The target was a TY-Chap central domain-containing protein from Mycobacteriaceae.

Target sequence: MSDIDLARSHVERCLQDLWDKPDVCPDSDGDYPYKSGSASCWIGIDPGDPPLVRATACAAVEVKKSGKLLTELNELNARCRTTRVYWYGGSVMVEQSMLAHTVDRRSLAQAGQSVAAVANDIGPMIATVFGGHTPVVTPEEPPD

Starting minibinder sequence: MTEVERFLAWLEENRDRLHGDMAHFAQRAIDALRAGEYTDESLRNTPDRKVKRAFRAFQLMTED

A model of the two together, with the target as the first chain:
């Protein structure tokens, strides 16, 4: 059994616990999607060397790149504890990477909650100021 | 005009153009500002993340 296969099995067991689901299956891209408020989120496995587990949230889409945006993202990053925020391909993304061999229930929960919280915090503001929209457009109170 | 007064005026002028979660952030800020909860200084230092994001949008959209 490969290191990636072991990491995937472990992540799935953690997610079964965290999501209170008996079965957790990846999507067609091998990711584990979830939504949180305005953000579209997922847990993924990067099979590089070393292998990583990533929590990722899309905060806003169809966002035009500008110097003003990049300055704002830099200031947000200066204050982030465990996440990084960047623009790529029209989207503002929030990510936290972890070494696959150190991931456990607590670290996976922290990463998944952190990327979602930051994306919900900043996504609506970014879309309003710089254009675009949040991935989930139906209004609801965002999770804390 | 104080920054509090300019922010409230901007929110009231723009609220119909704000959608989704940003509309909720804006309404929370309007309610707090109308209740007299902020000075210019306390607004800039607010721990309320929703008010902070609405205020940041105001700053970015009205700066020279």
């Amino acid at each position: 059994m490969s290191d990636i296969d072991l990491a995937r099995s472990h992540v799935e067991r953690c997610l079964q616990d965290l999501w209170d689901k008996p079965d957790v299956c990846p999507d067609s891209d091998g990711d584990y999607p979830y939504k949180s408020g305005s953000a579209s989120c997922w847990i993924g496995i990067d099979p590089g060397d070393p292998p990583l587990v990533r929590a990722t949230a899309c905060a806003a889409v169809e966002v035009k790149k500008s110097g003003k945006l990049l300055t704002e993202l830099n200031e947000l990053n200066a204050r982030c504890r465990t996440t990084r925020v960047y623009w790529y391909g029209g989207s503002v993304m929030v990510e936290q990477s972890m070494l696959a061999h150190t991931v456990d229930r607590r670290s996976l929960a922290q990463a998944g909650q952190s990327v979602a919280a930051v994306a919900n915090d900043i996504g609506p503001m970014i879309a309003t100021v710089f254009g675009g929209h949040t991935p989930v457009v139906t209004p609801e109170e965002p999770p804390d | 005009m104080t920054e509090v007064e300019r922010f409230l005026a901007w929110l009231e002028e723009n609220r119909d153009r704000l959608h989704g979660d940003m509309a909720h952030f804006a309404q929370r800020a309007i309610d707090a500002l109308r209740a007299g909860e902020y000075t210019d200084e306390s607004l800039r230092n607010t721990p309320d993340r929703k008010v902070k994001r609405a205020f940041r949008a105001f700053q970015l959209m009205t700066e020279d």

Every structure and every effect on binding described here was computed, not measured.

## Design 1: Arg49→Tyr + Met61→Arg

In the binder's fourth helix, Arg49 formed a salt bridge with the target's Asp121, and Met61 rested against the target's Val129. Mutating both was predicted to weaken binding greatly. No reliable bound arrangement emerged, and the starting design was kept. Losing a charge pair and placing a charge beside a nonpolar valine could each have been costly.

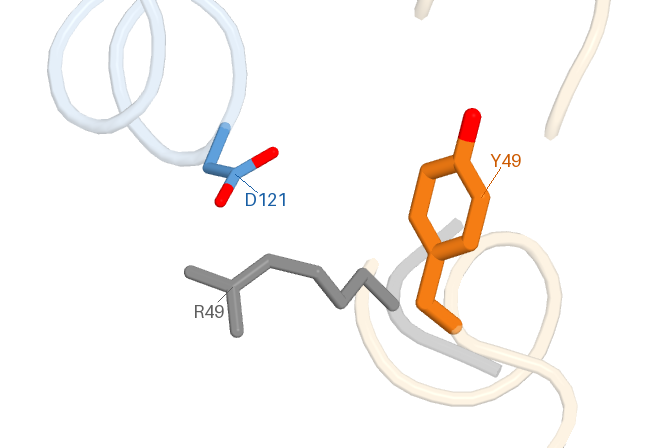
Arg49→Tyr near the target's Asp121, with the old side chain in gray, the new one in orange and target residues in blue. The close-ups each come from a single predicted structure, whose polar contacts are dashed; the text counts only contacts that most of the models share.

## Design 2: Ala57→Phe

Ala57, also in helix 4, only grazed the target's Met125 and Val129. With phenylalanine there, computed binding fell sharply, and the complex could not be modelled with confidence. The ring suited these nonpolar neighbors chemically, but probably needed more room than they left. Alanine stayed.

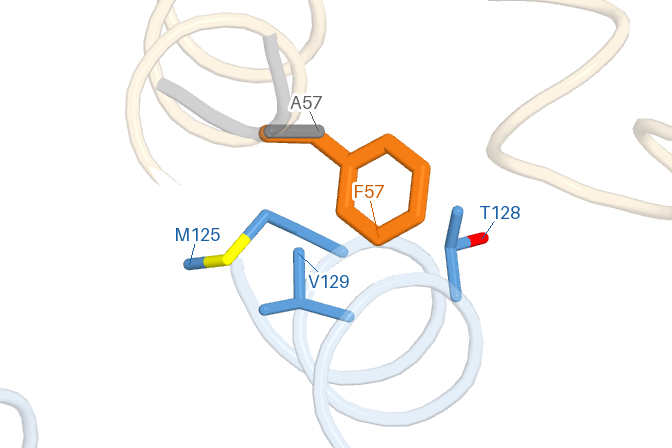
Ala57→Phe laid onto the earlier design's pose, beside the target's Met125, Thr128 and Val129.

## Design 3: Leu18→Pro + Asp21→Glu

The binder's Leu18, in a loop, brushed the target's Thr128, while Asp21 in helix 2 lay against the target's Pro124. The double mutant was predicted to bind worse and was set aside. Its placement on the target was uncertain. Proline may have strained the loop, or the longer acid may have fitted poorly.

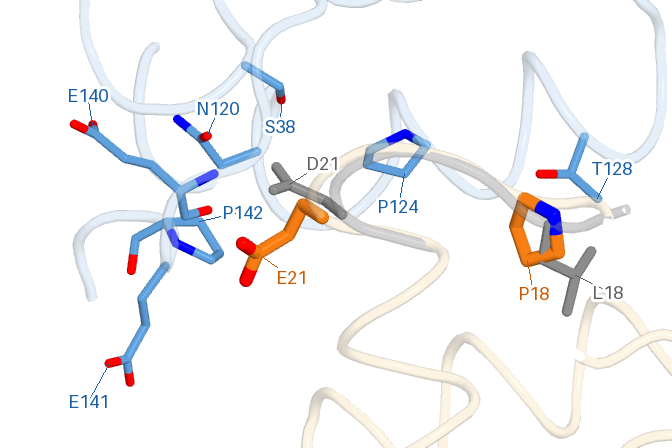
Leu18→Pro + Asp21→Glu laid onto the earlier design's pose, with target residues including Ser38, Pro124 and Thr128.

## Design 4: Leu60→Glu

Leu60 in helix 4 packed against the target's Lys68, Glu72, Val129 and Phe130, and its backbone hydrogen-bonded to Lys68. Glutamate was predicted to weaken binding severely, leaving no dependable model of the complex. A carboxylate would probably be poorly solvated against valine and phenylalanine, and repelled by Glu72. Leucine was retained.

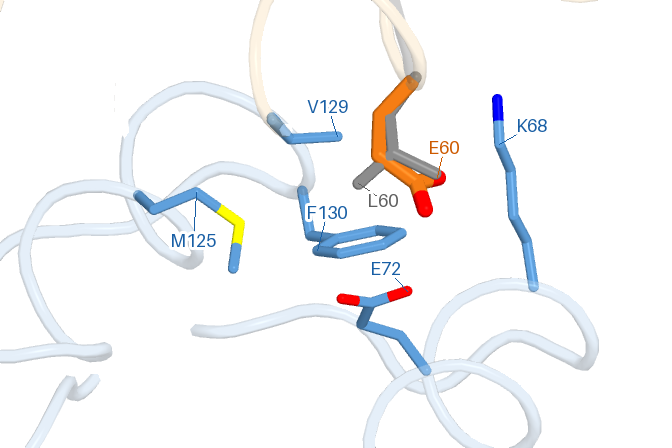
Leu60→Glu laid onto the earlier design's pose, among the target's Lys68, Glu72, Met125, Val129 and Phe130.

## Design 5: Phe25→Thr

Phe25 in helix 2 leaned on the target's Pro124. Threonine left computed binding about the same and was not adopted.

Thr25 made no lasting contact, and the binder's Asp21 and Met22 came away from the target's Pro124 and Thr128, respectively. Meanwhile, the binder's His19 packed against the target's Ala127 and formed hydrogen bonds with Thr128 and the backbone of Gly132. These gains may have offset the losses.

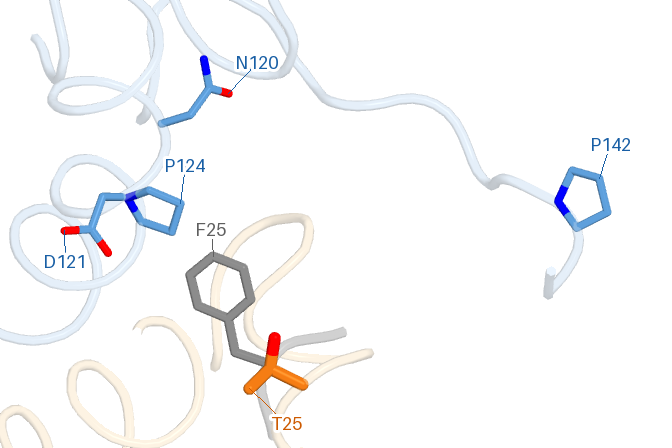
Phe25→Thr near the target's Asn120, Asp121, Pro124 and Pro142.

## Design 6: Glu63→Arg

Glu63, in the binder's tail, lay against the target's Lys68. Computed binding went far down when its charge was reversed, and no convincing pose was found. Repulsion between arginine and lysine was a plausible cause, although the glutamate had shown no salt bridge. The mutation was dropped.

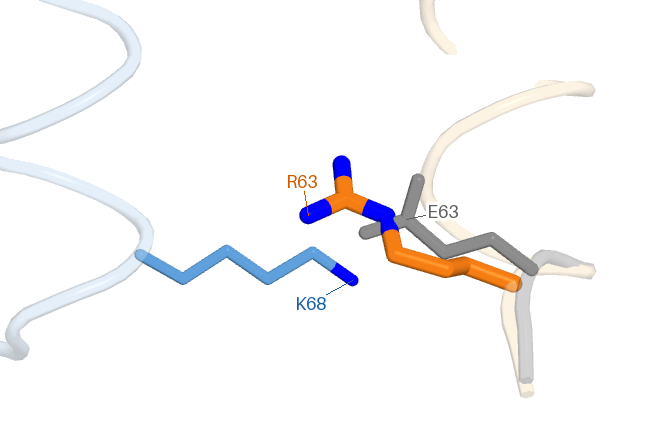
Glu63→Arg laid onto the earlier design's pose, next to the target's Lys68.

## Design 7: Leu60→Asp + Glu63→Met

Both original binder residues touched the target's Lys68, and Leu60 also reached Glu72, Val129 and Phe130. This pair of mutations was predicted to bind much worse, with no trustworthy placement on the target. An acid alone at position 60 had already been damaging in design 4, so aspartate was the likelier cause, though methionine could have contributed. The starting sequence remained the best design so far.

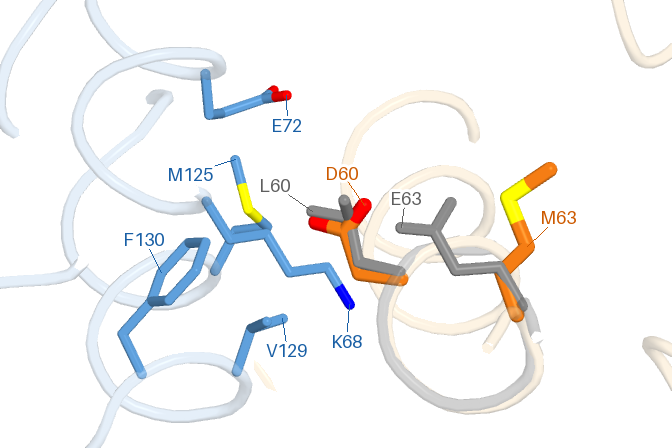
Leu60→Asp + Glu63→Met laid onto the earlier design's pose, with the target's Lys68, Glu72, Val129 and Phe130.

## Design 8: Ile30→Arg

Ile30 in helix 2 had no persistent contact with the target. Arginine was predicted to strengthen binding greatly, and this became the best design so far. Arg30 made no persistent contact either, so the contacts did not explain the gain. An indirect effect on the binder's own fold was one possibility.

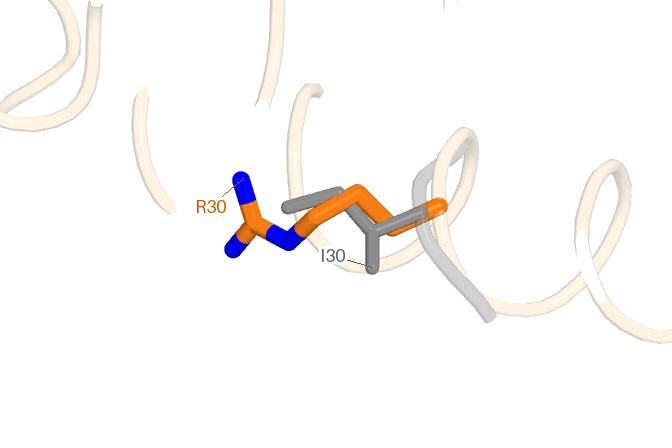
Ile30→Arg, with no target residue close enough to be drawn.

## Design 9: Asp21→Arg + Phe25→Asp

The binder's Asp21 and Phe25, a turn apart in helix 2, both rested on the target's Pro124. Changing them together sent computed binding steeply down, and neither mutation was kept. The model gave no reliable complex to inspect. Aspartate at 25 may have been repelled by the target's nearby Asp121, but the arginine's effect could not be separated from it.

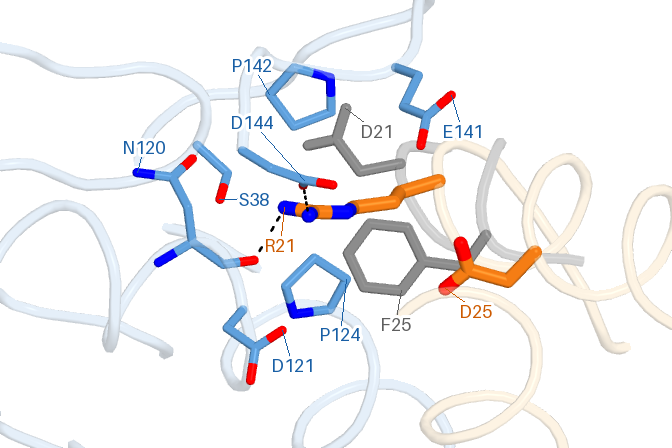
Asp21→Arg + Phe25→Asp, with target residues including Ser38, Asp121, Pro124 and Glu141.

## Design 10: Asp21→His

The binder's Asp21 packed only against the target's Pro124. With histidine in its place, the design was predicted to bind better, and it became the best design so far, now carrying Arg30 and His21.

His21 kept the Pro124 contact, reached the target's Ser38 and Pro139, and hydrogen-bonded to the backbone of Val136. The binder's Met22 also gained contact with the target's Met125, and His24 with Pro142. The imidazole probably suited this site because it offered both a flat face for prolines and a polar nitrogen for the backbone.

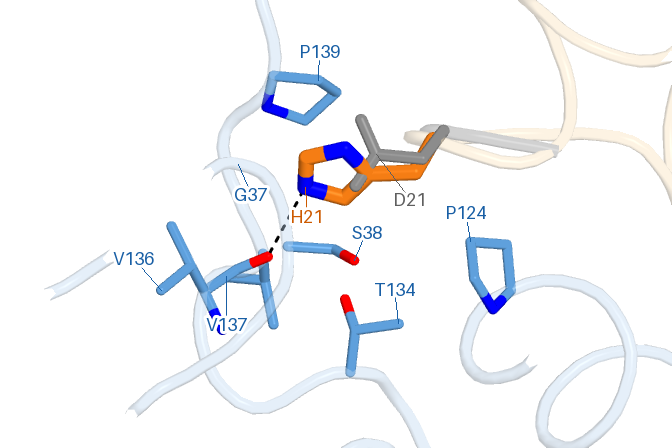
Asp21→His among target residues including Ser38, Pro124, Val136 and Pro139.

## Design 11: Thr46→Val

Thr46 sat in a binder loop, with no steady hold on the target. Valine made no appreciable difference to computed binding and was not carried forward. It too stayed clear of the target, so exchanging a hydroxyl for a methyl apparently mattered little here.

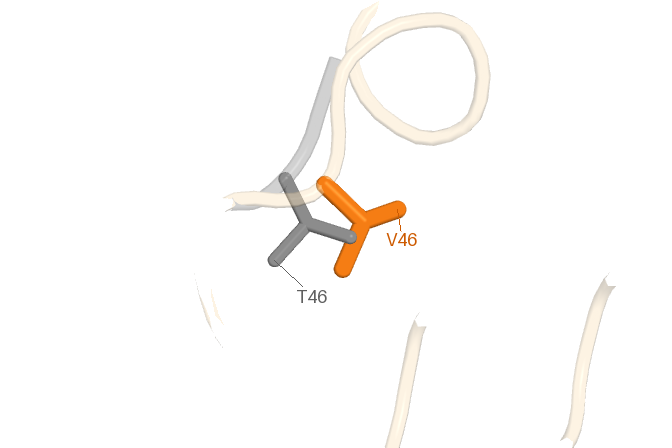
Thr46→Val, with no target residue near enough to appear.

## Design 12: Arg15→Ser

Arg15 in helix 1 made only glancing contact with the target's Asp144. Shortening it to serine was predicted to weaken binding, so arginine stayed. Ser15 had no stable contact, and the binder's His24 lost its packing against the target's Pro142. The positive charge may have helped keep this acidic end of the target close to helix 2.

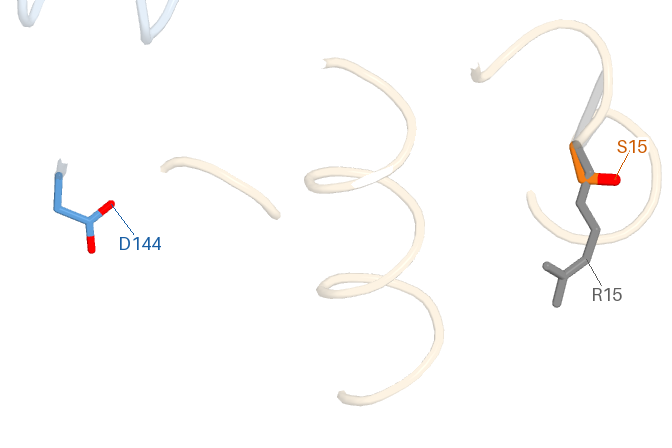
Arg15→Ser near the target's Asp144.

## Design 13: Lys52→Tyr + Arg53→Tyr

In helix 4, Lys52 had no regular target contact, whereas Arg53 packed against the target's Asp121 and Met125 and formed a salt bridge with Asp121. Computed binding went up with the two tyrosines, and both joined Arg30 and His21 in the best design so far.

Tyr53 gave up the salt bridge but spread across the target's Leu76, Asp121, Ile122 and Met125, while Tyr52 just grazed Arg79. The binder's Phe25 and Arg49 gained packing against Asp121, and its Arg56 lost contact with Met125. An aromatic ring covering this largely nonpolar patch was a likely source of the gain, although neither tyrosine was tried alone.

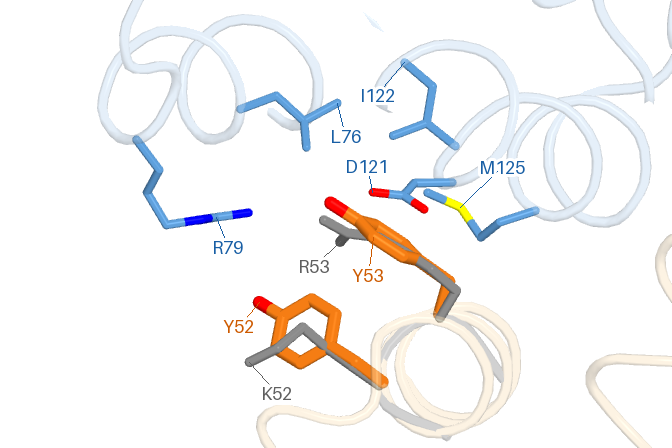
Lys52→Tyr + Arg53→Tyr with the target's Leu76, Arg79, Asp121, Ile122 and Met125.

## Design 14: Phe25→Gln

The binder's Phe25 now lay against both Asp121 and Pro124 of the target. The glutamine variant was predicted to bind far worse and was discarded.

Gln25 still touched Pro124 and formed hydrogen bonds to the backbone of the target's Asn120 and Asp121. Those bonds may not have repaid the cost of taking an amide out of water. Threonine had been tolerated in the starting design, where neighboring contacts rearranged, so the loss of the ring alone was not a full explanation.

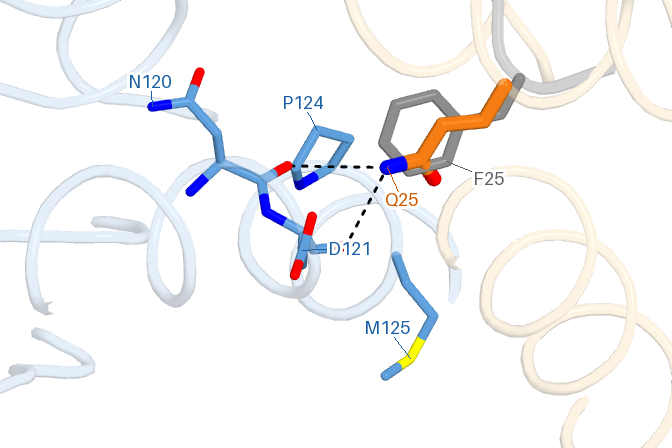
Phe25→Gln beside the target's Asn120, Asp121, Pro124 and Met125.

## Design 15: Arg49→Gln + Tyr53→Ala

The binder's Arg49 packed against the target's Asp121 and paired with its charge, while Tyr53 covered Leu76, Asp121, Ile122 and Met125. Replacing both was predicted to weaken binding greatly, and the best design so far stood.

Gln49 still touched Asp121 but could not form a salt bridge, a role the binder's Lys50 took up. Ala53 scarcely reached Asp121 and Met125. Since a charge pair survived, the uncovered nonpolar patch seemed the likelier cause, though the two mutations were not separated.

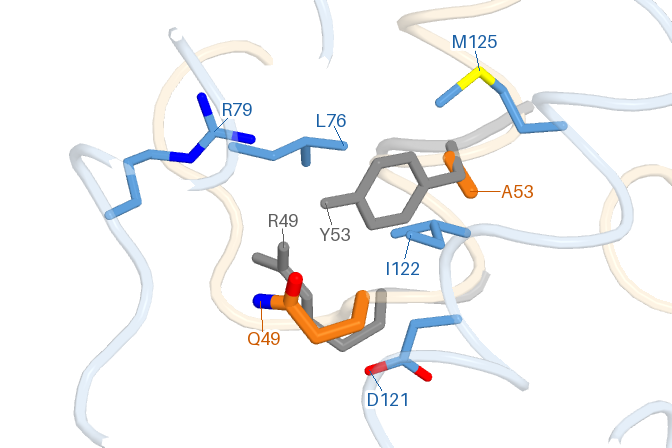
Arg49→Gln + Tyr53→Ala with target residues including Leu76, Asp121, Ile122 and Met125.

## Design 16: Leu60→Phe

The binder's Leu60 still sat among the target's Lys68, Glu72, Val129 and Phe130, with its backbone bonded to Lys68. Phenylalanine lowered computed binding and was not kept.

Phe60 packed against Glu72, Met125, Val129 and Phe130 but lost Lys68, including the hydrogen bond. Along the same helix, Tyr53 left the target's Leu76, and Arg56 lost its packing against Glu72 and its salt bridge with Glu75. The larger ring probably nudged helix 4 out of place, suggesting that size mattered here as well as nonpolar character.

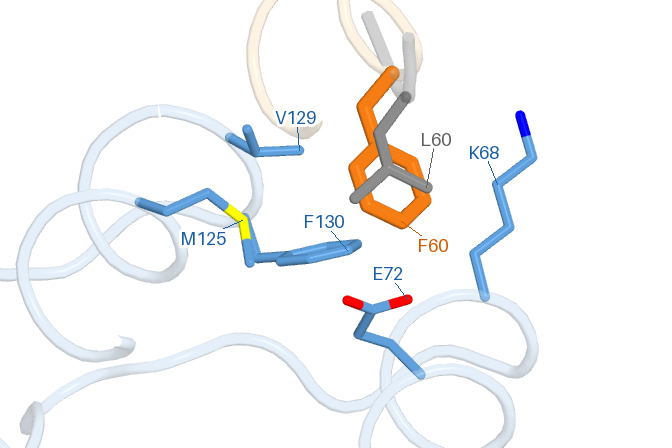
Leu60→Phe among the target's Lys68, Glu72, Met125, Val129 and Phe130.

## Design 17: His21→Trp + Met22→Gly

The binder's His21 touched the target's Ser38, Pro124, Val137 and Pro139 and hydrogen-bonded to the Val136 backbone. Its neighbor Met22 lay across the target's Pro124, Met125 and Thr128. With both mutated, computed binding dropped a long way, and the pair was set aside.

Trp21 preserved the histidine's contacts and added the target's Gly37, whereas Gly22 only brushed Pro124 and Thr128. Glycine probably left a gap and loosened helix 2, although a cost from the bulkier tryptophan could not be excluded.

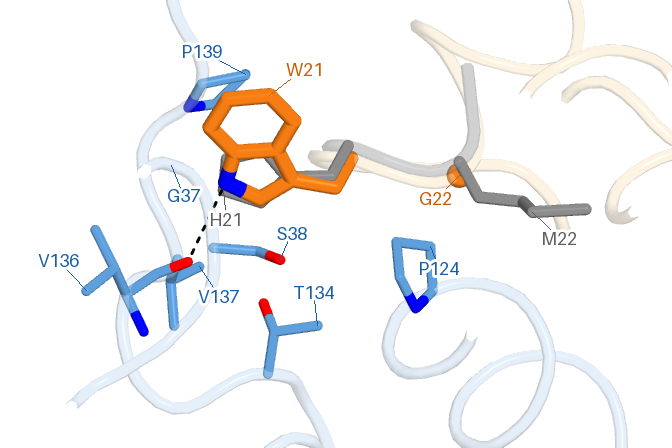
His21→Trp + Met22→Gly, with target residues including Gly37, Ser38, Pro124, Val136 and Pro139.

## What the predictions favored

The best design overall was design 13, carrying Asp21→His + Ile30→Arg + Lys52→Tyr + Arg53→Tyr. It was predicted to bind far better than the starting design, and its interface was modelled with confidence.

Final sequence: MTEVERFLAWLEENRDRLHGHMAHFAQRARDALRAGEYTDESLRNTPDRKVYYAFRAFQLMTED

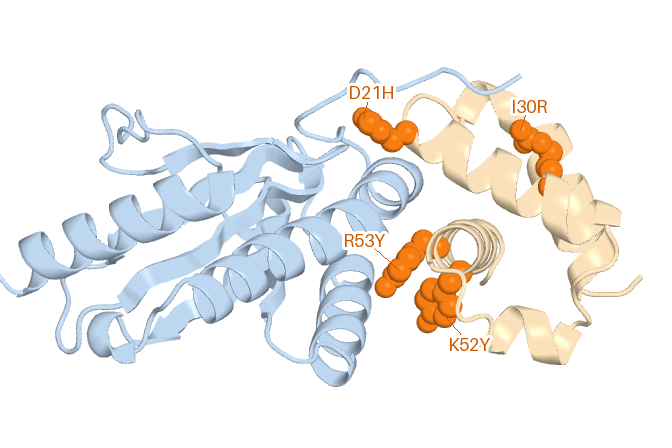
The final complex, with the target in pale blue, the binder in pale orange and the side chains that differ from the start as orange spheres.

Binder helices 2 and 4 carried the interface. On helix 2, the predictions favored histidine at 21, packing against the target's prolines and hydrogen-bonding to the Val136 backbone. The nonpolar Met22 and Phe25 gathered around the target's Pro124, while Ala23 and His24 met its proline-rich tail, with His24 bonding to the Glu141 backbone.

On helix 4, they favored an aromatic side chain at 53 over the target's Leu76, Ile122 and Met125, introduced together with Tyr52. They also favored a small residue at 57 and a medium-sized nonpolar one at 60, with Met61 alongside on the target's Thr128 and Val129. The positively charged Arg49 paired with the target's Asp121, and Arg56 with Glu72 and Glu75. Beyond the main contacts, arginine was preferred at binder positions 15 and 30, the latter for reasons the contacts did not reveal.

The predictions argued against an acid at binder position 60, phenylalanine at 57 or 60, glutamine at 25 and arginine at 63. Less certainly, because those mutations came in pairs, they also argued against stripping the side chains from 22 or 53 and against removing the charge at 49.